User: Which surface of the target does this minibinder cover? The target is bacterial ribosome-binding factor A: MSSKSADKHPYPRSARVNEILREVISDVIVRLEDLDDRLGLLTVTGVETTPDLRHATVFFDSLTPEAKAGLEDRRVQIQGQVNAQTKMKRTPKLDFRIDPAVRSGESVEEIIRRLHAEDEQN
The starting binder, 87 residues long, is: NKDLEEIVEIGKDFPEFIEKKMENGTNVEYYVKHFKHFVELLYRVLKYLEEKYGKDSEEYKEFKKYVEEIEKLLKKYEEKLEKMKSQ

Backbone model:
Amino acid sequence: MSSKSADKHPYPRSARVNEILREVISDVIVRLEDLDDRLGLLTVTGVETTPDLRHATVFFDSLTPEAKAGLEDRRVQIQGQVNAQTKMKRTPKLDFRIDPAVRSGESVEEIIRRLHAEDEQN
Amino acid sequence: NKDLEEIVEIGKDFPEFIEKKMENGTNVEYYVKHFKHFVELLYRVLKYLEEKYGKDSEEYKEFKKYVEEIEKLLKKYEEKLEKMKSQ
């Protein structure tokens, strides 16, 4: 009794590319964590590419400003290793962001802190 | 209240993002877990409103309606996740 949702939402090439990139980028980043203390422990939760494959956003469950700076400093190195491992004709330019699911929770937590601070001033 | 309006705006974007991920079938359990956490945070805000304004206040009553609406979405996502696991 296998799943059969194929006729409703076919998976385009970008969805397969996203999963390949997530695995490859995760591996590349893990190797860099030993070399750059700014990175700490990073977990890639997803990758989303543009349809033309020129850009990809890499999402993390945690991304400090220091880790983001470290990743950005190494962007070309990361892109080169992705190209070597995937053999894609075009390696997308990587953008590094915190996962919106995590950011939404953190934003509400900050608002809660702000609400309590306003009570102390009143 | 501007802070409550900001929370509602965050809540408009979060479900849309999660629903897209639920349709793709990847990392579904991760996103349901985080959406559940988001609902837990909404209940913390609701408790704050109860303590500050009381359960009879318009602030509490209106936010409670919003929280209940969002929790219905969570239950929908949890049911979808459970069906995916039973296959």
């Amino acid at each position: 009794m296998s799943s059969k949702s194929a006729d409703k939402h076919p998976y385009p090439r970008s969805a397969r590319v996203n999963e390949i990139l997530r695995e490859v980028i995760s591996d590349v980043i893990v190797r860099l964590e030993d070399l750059d203390d700014r990175l700490g422990l990073l977990t890639v939760t997803g990758v989303e590419t543009t349809p033309d494959l020129r850009h990809a956003t890499v999402f993390f469950d945690s991304l400090t400003p220091e880790a983001k700076a470290g990743l950005e400093d190494r962007r070309v190195q990361i892109q080169g290793q992705v190209n070597a491992q995937t053999k894609m004709k075009r390696t997308p330019k990587l953008d590094f962001r915190i996962d919106p699911a995590v950011r939404s929770g953190e934003s509400v937590e900050e608002i809660i802190r702000r609400l309590h601070a306003e009570d102390e001033q009143n | 209240n501007k802070d409550l309006e900001e929370i509602v705006e965050i809540g408009k974007d979060f479900p849309e993002f999660i629903e897209k991920k639920m349709e793709n079938g990847t990392n579904v359990e991760y996103y349901v877990k985080h959406f559940k956490h988001f609902v837990e945070l909404l209940y913390r805000v609701l408790k704050y409103l109860e303590e500050k304004y009381g359960k009879d206040s318009e602030e509490y009553k209106e936010f409670k309606k919003y929280v209940e609406e969002i929790e219905k979405l969570l239950k929908k996502y949890e049911e979808k996740l459970e069906k995916m696991k039973s296959q």

Reply: It covers a face of the target's C-terminal helix, from about P100 to D119, and the neighbouring strand around T45 and E48. The binder's first two helices line that face with nonpolar side chains such as I10 and L41, with salt bridges at the edges. All structures and binding outcomes here come from computation, not measurement.

User: Each step makes replacements in the reference, the best binder so far. Could you say whether F14L+N24L is a favourable change for binding the target?

Reply: Yes, it is predicted to be favourable, and it becomes the reference. Both sites are in the binder's first helix. F14 lies against the target's A101 and S104, while the smaller leucine keeps only A101. N24 has no lasting contact, and L24 just grazes the target's A15. These small shifts don't explain the gain, and neither replacement can be credited alone.

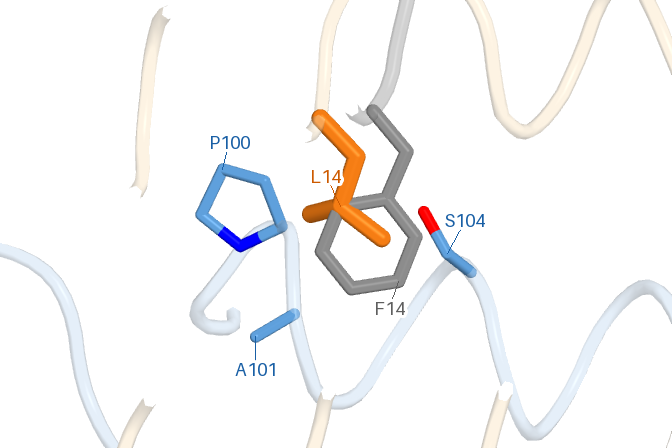
F14L near the target's P100, A101 and S104, with the old side chain gray, the new one orange and target residues blue. Each close-up shows one of several predicted models, with close polar atoms joined by dashes; only those that persist from model to model count as bonds in the text.

User: Predict the direction in which I10T+F38L shifts affinity.

Reply: Downward; affinity likely drops, so the reference stays. The binder's I10 rests on the target's S104, S107 and V108, whereas the smaller, polar threonine only brushes the serines. In the second helix, L38 keeps the contacts F38 makes with the target's S104 and V108. Thinner packing at position 10 is a plausible cause, though the pair isn't separated.

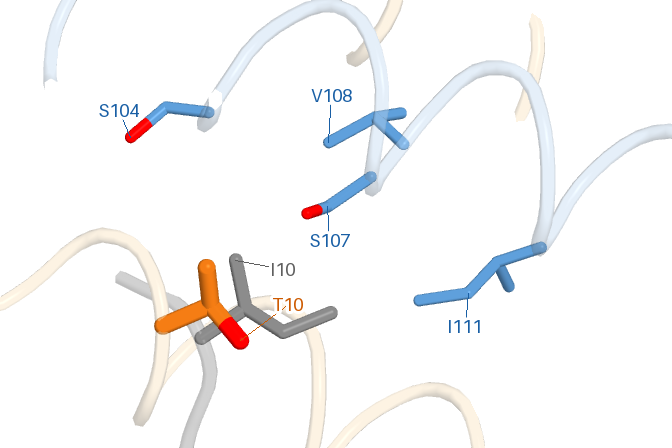
I10T beside the target's S104, S107, V108 and I111.

User: Tell me what I7V+Y31P+V45Q does to affinity.

Reply: It lowers predicted affinity greatly, and no reliable binding pose emerges. In the reference, the binder's I7 and V45 cover the target's I111 and I112, and Y31 hydrogen-bonds to the target's D99 while resting on A101. Valine shortens one nonpolar contact, glutamine makes another polar, and proline removes the tyrosine and may distort the second helix. Any of these could contribute.

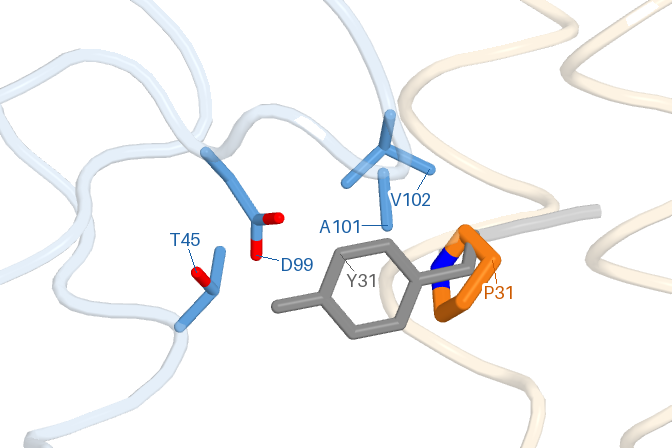
Y31P with the target's T45, D99, A101 and V102.

User: Is Y48E a favourable change?

Reply: No, it is predicted to be unfavourable. The binder's Y48, late in the second helix, lies on the target's L115 and D119 and hydrogen-bonds to D119. Glutamate finds a hydrogen bond to the target's H116, and the binder's K52 gains a salt bridge to E118. But the ring's packing is gone and a negative charge now sits near D119, which probably outweighs those gains.

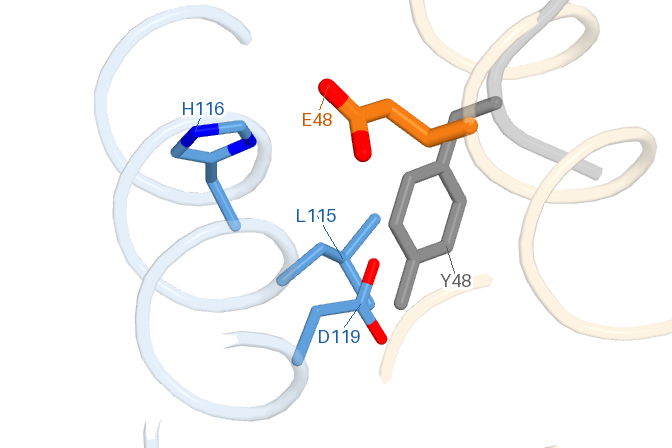
Y48E near the target's L115, H116 and D119.

User: Which way does K21M shift affinity?

Reply: Upward; affinity likely rises by a large margin, and this becomes the reference. The binder's K21, in the first helix, forms a salt bridge with the target's E48. Methionine gives that up and settles against the target's F59. Nearby, the binder's F17 gains contact with A101, K20 with E48 and L24 with N18, although F38 leaves S104. An uncharged, flexible side chain seems to let this end of the binder fit more closely, while exposed salt bridges often contribute little.

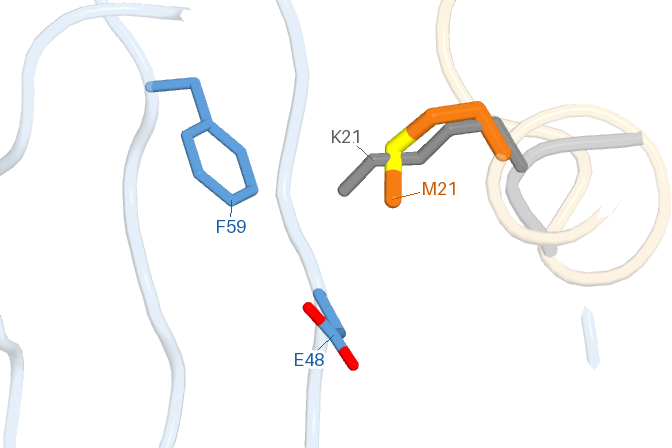
K21M with the target's E48 and F59, the old binder laid onto the new pose.

User: What does F17K+G25K do to affinity?

Reply: It lowers it sharply in the predictions. The binder's F17 sits among the target's F59, D99, P100 and A101; lysine trades all that for a salt bridge to E48. In the binder's loop, G25 lightly touches the target's Y11, A15 and E19, while K25 holds no lasting contact. The binder's M21 also leaves F59, and L24 leaves N18 and E48. Losing the ring from a largely nonpolar patch is the likelier cause, but the loop replacement may share it.

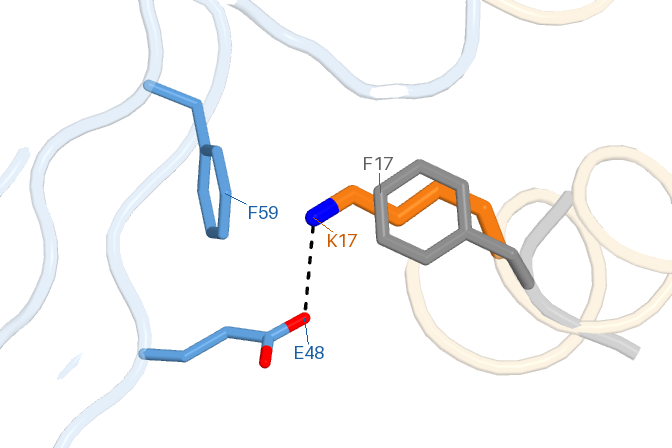
F17K with the target's E48 and F59, the old binder laid onto the new pose.

User: Would I10L+M21K+Y48I favour binding?

Reply: No, it is predicted to be strongly unfavourable. Leucine at binder position 10 keeps the target's S107 but loses S104 and V108. K21 returns to the salt bridge with E48 and abandons F59. I48 still touches the target's L115 and H116 but cannot hydrogen-bond to D119. Undoing K21M probably accounts for some of the drop, and the other shares can't be assigned.

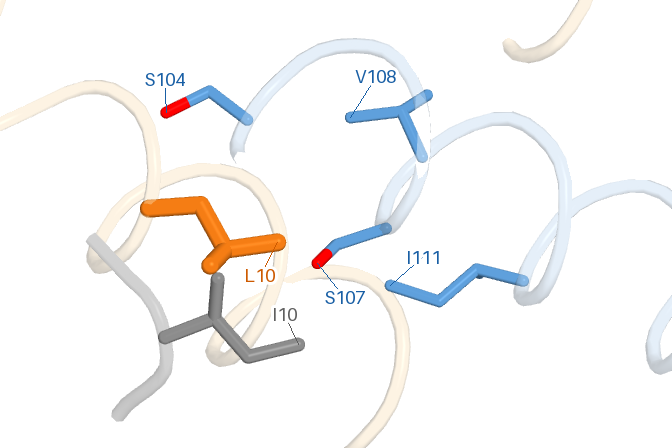
I10L beside the target's S104, S107, V108 and I111.

User: Predict the direction for K20R.

Reply: Neither direction; affinity is likely about unchanged, so the reference keeps lysine. The binder's K20, in the first helix, leans on the target's E48 and forms a salt bridge with it. Arginine keeps the bridge, though that packing lapses, as does a contact between the binder's V28 and the target's Y11. Either positive side chain appears to serve.

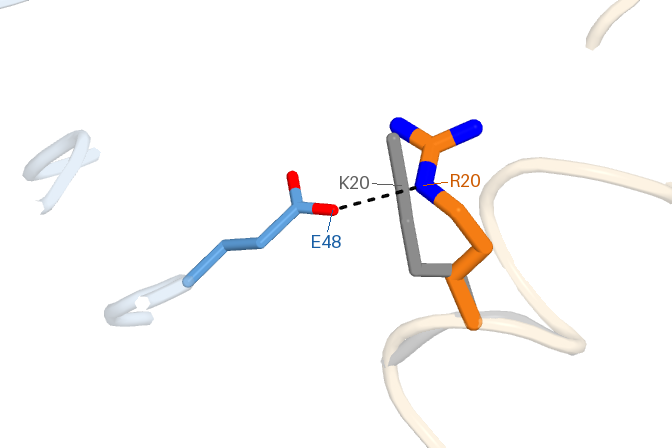
K20R next to the target's E48.

User: Tell me what I18V+K20R+T26V does to affinity.

Reply: It raises predicted affinity, and all three replacements enter the reference. The binder's I18 only skims the target's A101, and V18 has no steady contact. R20 lies against E48 and keeps the salt bridge. In the loop, T26 touches the target's N18 and hydrogen-bonds to E19 and the V47 backbone; valine, similar in shape but nonpolar, loses those bonds and rests on N18 and G46. The binder's M21 also loses F59, and N27 its packing on T45.

K20R alone is neutral, which points toward the valines or the combination. A snug nonpolar fit at position 26 might be worth more than the hydrogen bonds, but nothing isolates it.

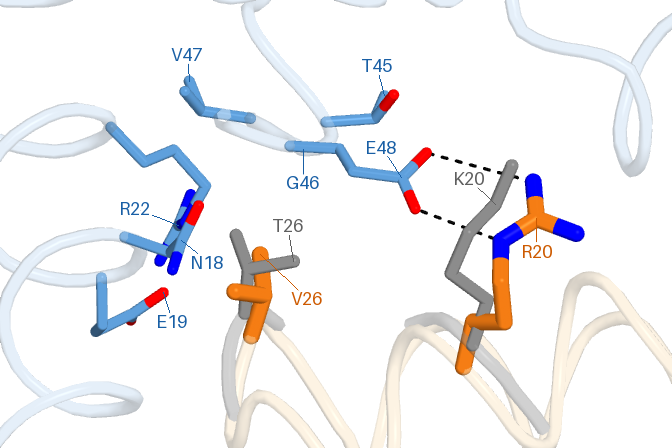
T26V and K20R with the target's N18, E19, R22 and the strand from T45 to E48.

User: Could you say whether F17Y+V26A+Y30P is favourable?

Reply: No, the prediction is much worse, and the binder shifts on the target. Y17 keeps the target's P100 and reaches R97, but loses the F59 and A101 contacts of F17. A26 leaves the target's N18 and G46 and merely grazes T49. Proline at 30 gives up the tyrosine's contact with T45 and may disturb the second helix. The binder's D13 gains a salt bridge to the target's R103, but R20 loses E48 and ends up near the like-charged R97. With so much moving, no single cause stands out.

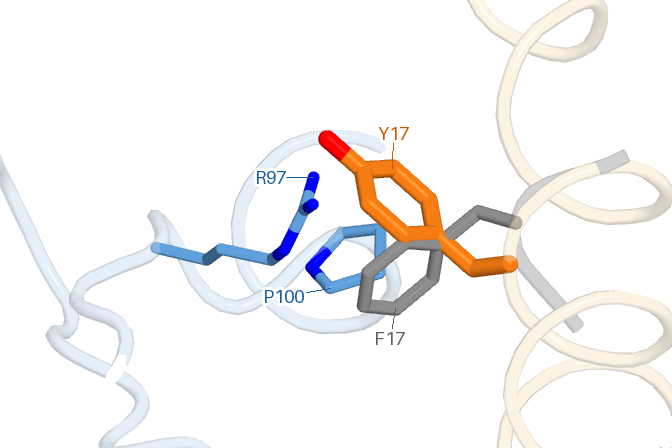
F17Y with the target's R97 and P100, the old binder laid onto the new pose.

User: In which direction does L41A move affinity?

Reply: Downward; affinity likely drops. From the middle of the second helix, the binder's L41 spans the target's G105, V108, E109 and I112. Alanine reaches only V108. The binder's L14 gains contact with S104 and R44 a salt bridge to E109, apparently too little to compensate. Because the target's G105 has no side chain, it probably leaves a hollow that leucine fills well.

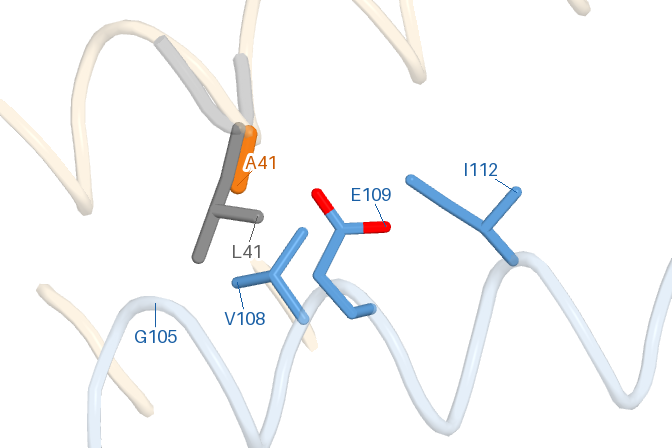
L41A facing the target's G105, V108, E109 and I112.

User: What does Y31F do to affinity?

Reply: It lowers modelled affinity a great deal. The binder's Y31 hydrogen-bonds to the target's T45, including its backbone, and to D99, while lying against D99 and A101. Phenylalanine lacks only the hydroxyl, yet loses all of this and just brushes F59. The binder's Y30 picks up a bond to D99 and H34 touches A101, but its L24, N27 and M84 lose contacts with the target's N18, E19 and Y11. This lone replacement suggests the hydroxyl anchors the binder between the target's strand and the start of its C-terminal helix.

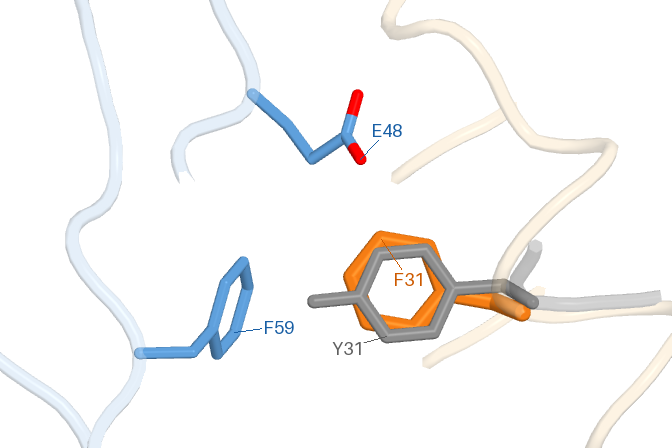
Y31F with the target's E48 and F59, the old binder laid onto the new pose.

User: Is G25E a favourable change?

Reply: It is predicted to be neutral, neither favourable nor harmful, and the reference keeps glycine. The binder's G25 only skims the target's Y11, A15 and E19, and glutamate still skims the latter two. The binder's M84 loses Y11 without evident cost. This loop position seems peripheral enough to accept a charged side chain.

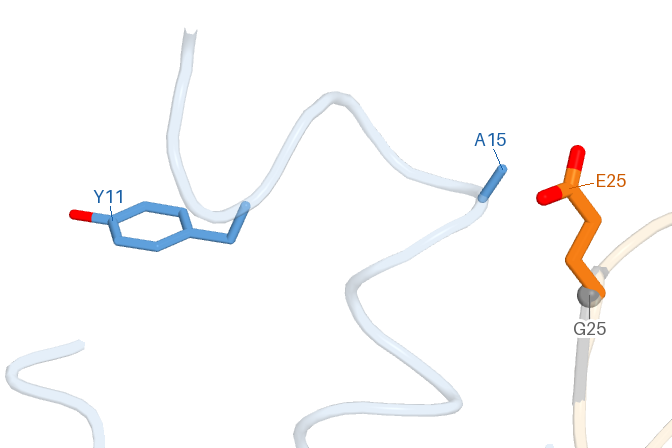
G25E near the target's Y11 and A15.

User: Predict how L14Y+Y31S shifts affinity.

Reply: Downward; affinity likely falls steeply, and the complex has no dependable pose. The binder's L14 sits on the target's A101, where tyrosine adds bulk. Serine at 31 has a hydroxyl but is probably too short to reach the target's T45 and D99 as tyrosine does. That fits the Y31F result, although L14Y may also contribute.

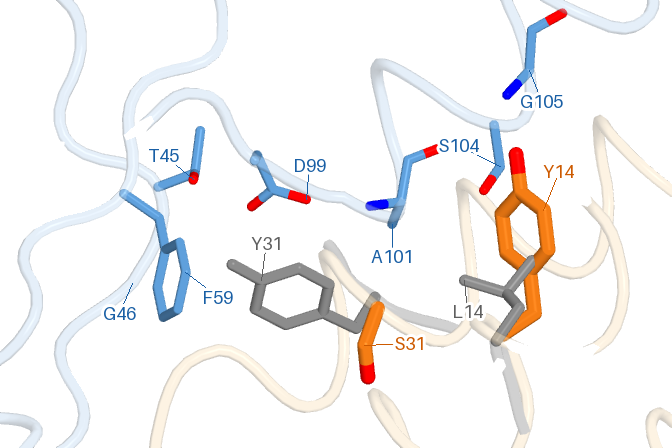
Y31S and L14Y with the target's T45, G46, F59, D99, A101, S104 and G105, the variant laid onto the earlier design's pose.

User: Tell me what F17K+N27D does to affinity.

Reply: It lowers predicted affinity severely, leaving no trustworthy pose. Lysine again removes the binder's F17 ring from the target's F59, P100 and A101. The binder's N27 rests on the target's R22, hydrogen-bonds to the T45 backbone, and bonds through its own backbone to E19. Aspartate might pair with R22, but it lacks the side-chain amide donor and brings negative charge near E19. F17K is common to two large drops, making it a suspect, though it never appears alone.

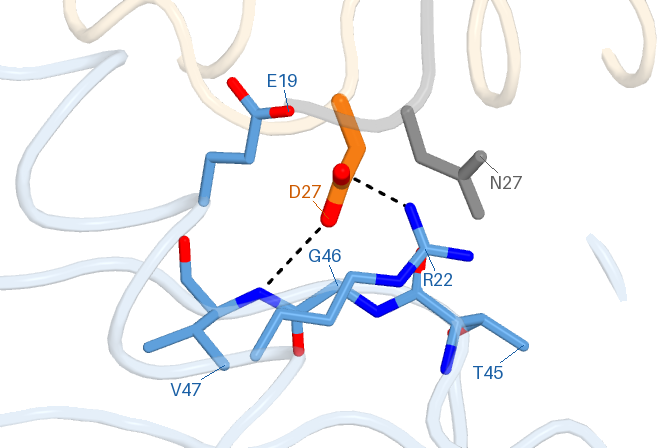
N27D with the target's E19, R22, T45, G46 and V47.

User: Does V26I favour binding?

Reply: No, it is predicted to be unfavourable. Isoleucine keeps the binder's V26 contacts with the target's N18 and G46 and adds E48. However, the binder's L24 loses N18, N27 loses its backbone bond to E19, and Y31 its bond to the T45 backbone. The extra carbon probably nudges the loop and its neighbours out of place.

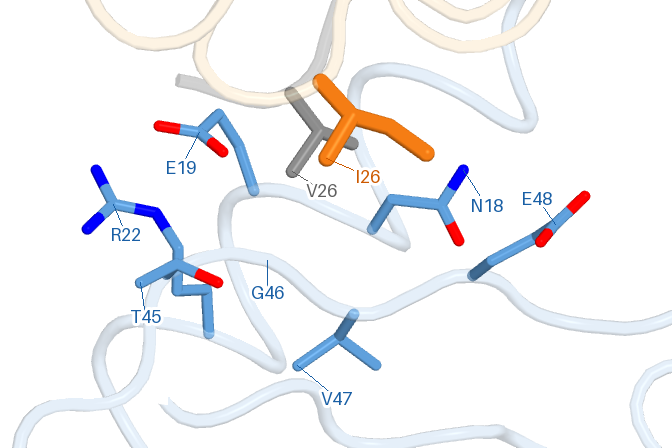
V26I with the target's N18, E19, R22 and the strand from T45 to E48.

User: Which design is best overall, and what does this target want from a binder?

Reply: The best carries F14L+I18V+K20R+K21M+N24L+T26V. It is predicted to bind far better than the start, with a confidently modelled interface. Its sequence is: NKDLEEIVEIGKDLPEFVERMMELGVNVEYYVKHFKHFVELLYRVLKYLEEKYGKDSEEYKEFKKYVEEIEKLLKKYEEKLEKMKSQ

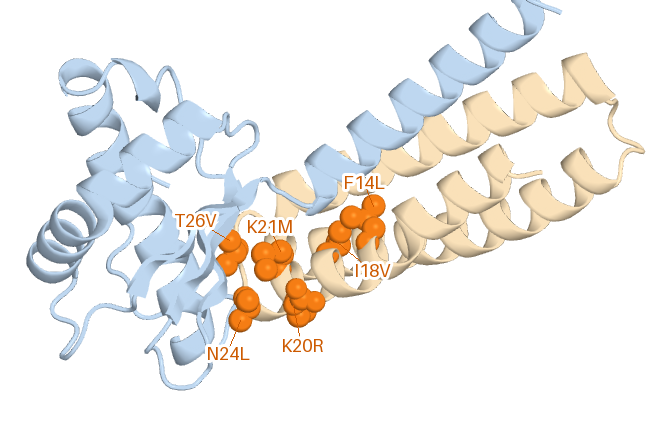
The whole final complex, target pale blue and binder pale orange, with side chains that differ from the start as orange spheres.

The predictions favour nonpolar coverage of the target's C-terminal helix by the binder's I10 and L41, with Y48 packing on L115 and bonding to D119. Near the target's strand, they favour tyrosine at binder position 31, hydroxyl included, and methionine over lysine at 21. Position 20 accepts lysine or arginine opposite the target's E48. Phenylalanine at 17 and valine at 26 also look suitable, though the evidence for them, as for I10, comes mostly from combined replacements.

They disfavour shrinking the binder's L41, enlarging V26, placing an acid at 48 and, less certainly, putting proline in the second helix or trading the ring at 17 for a salt bridge.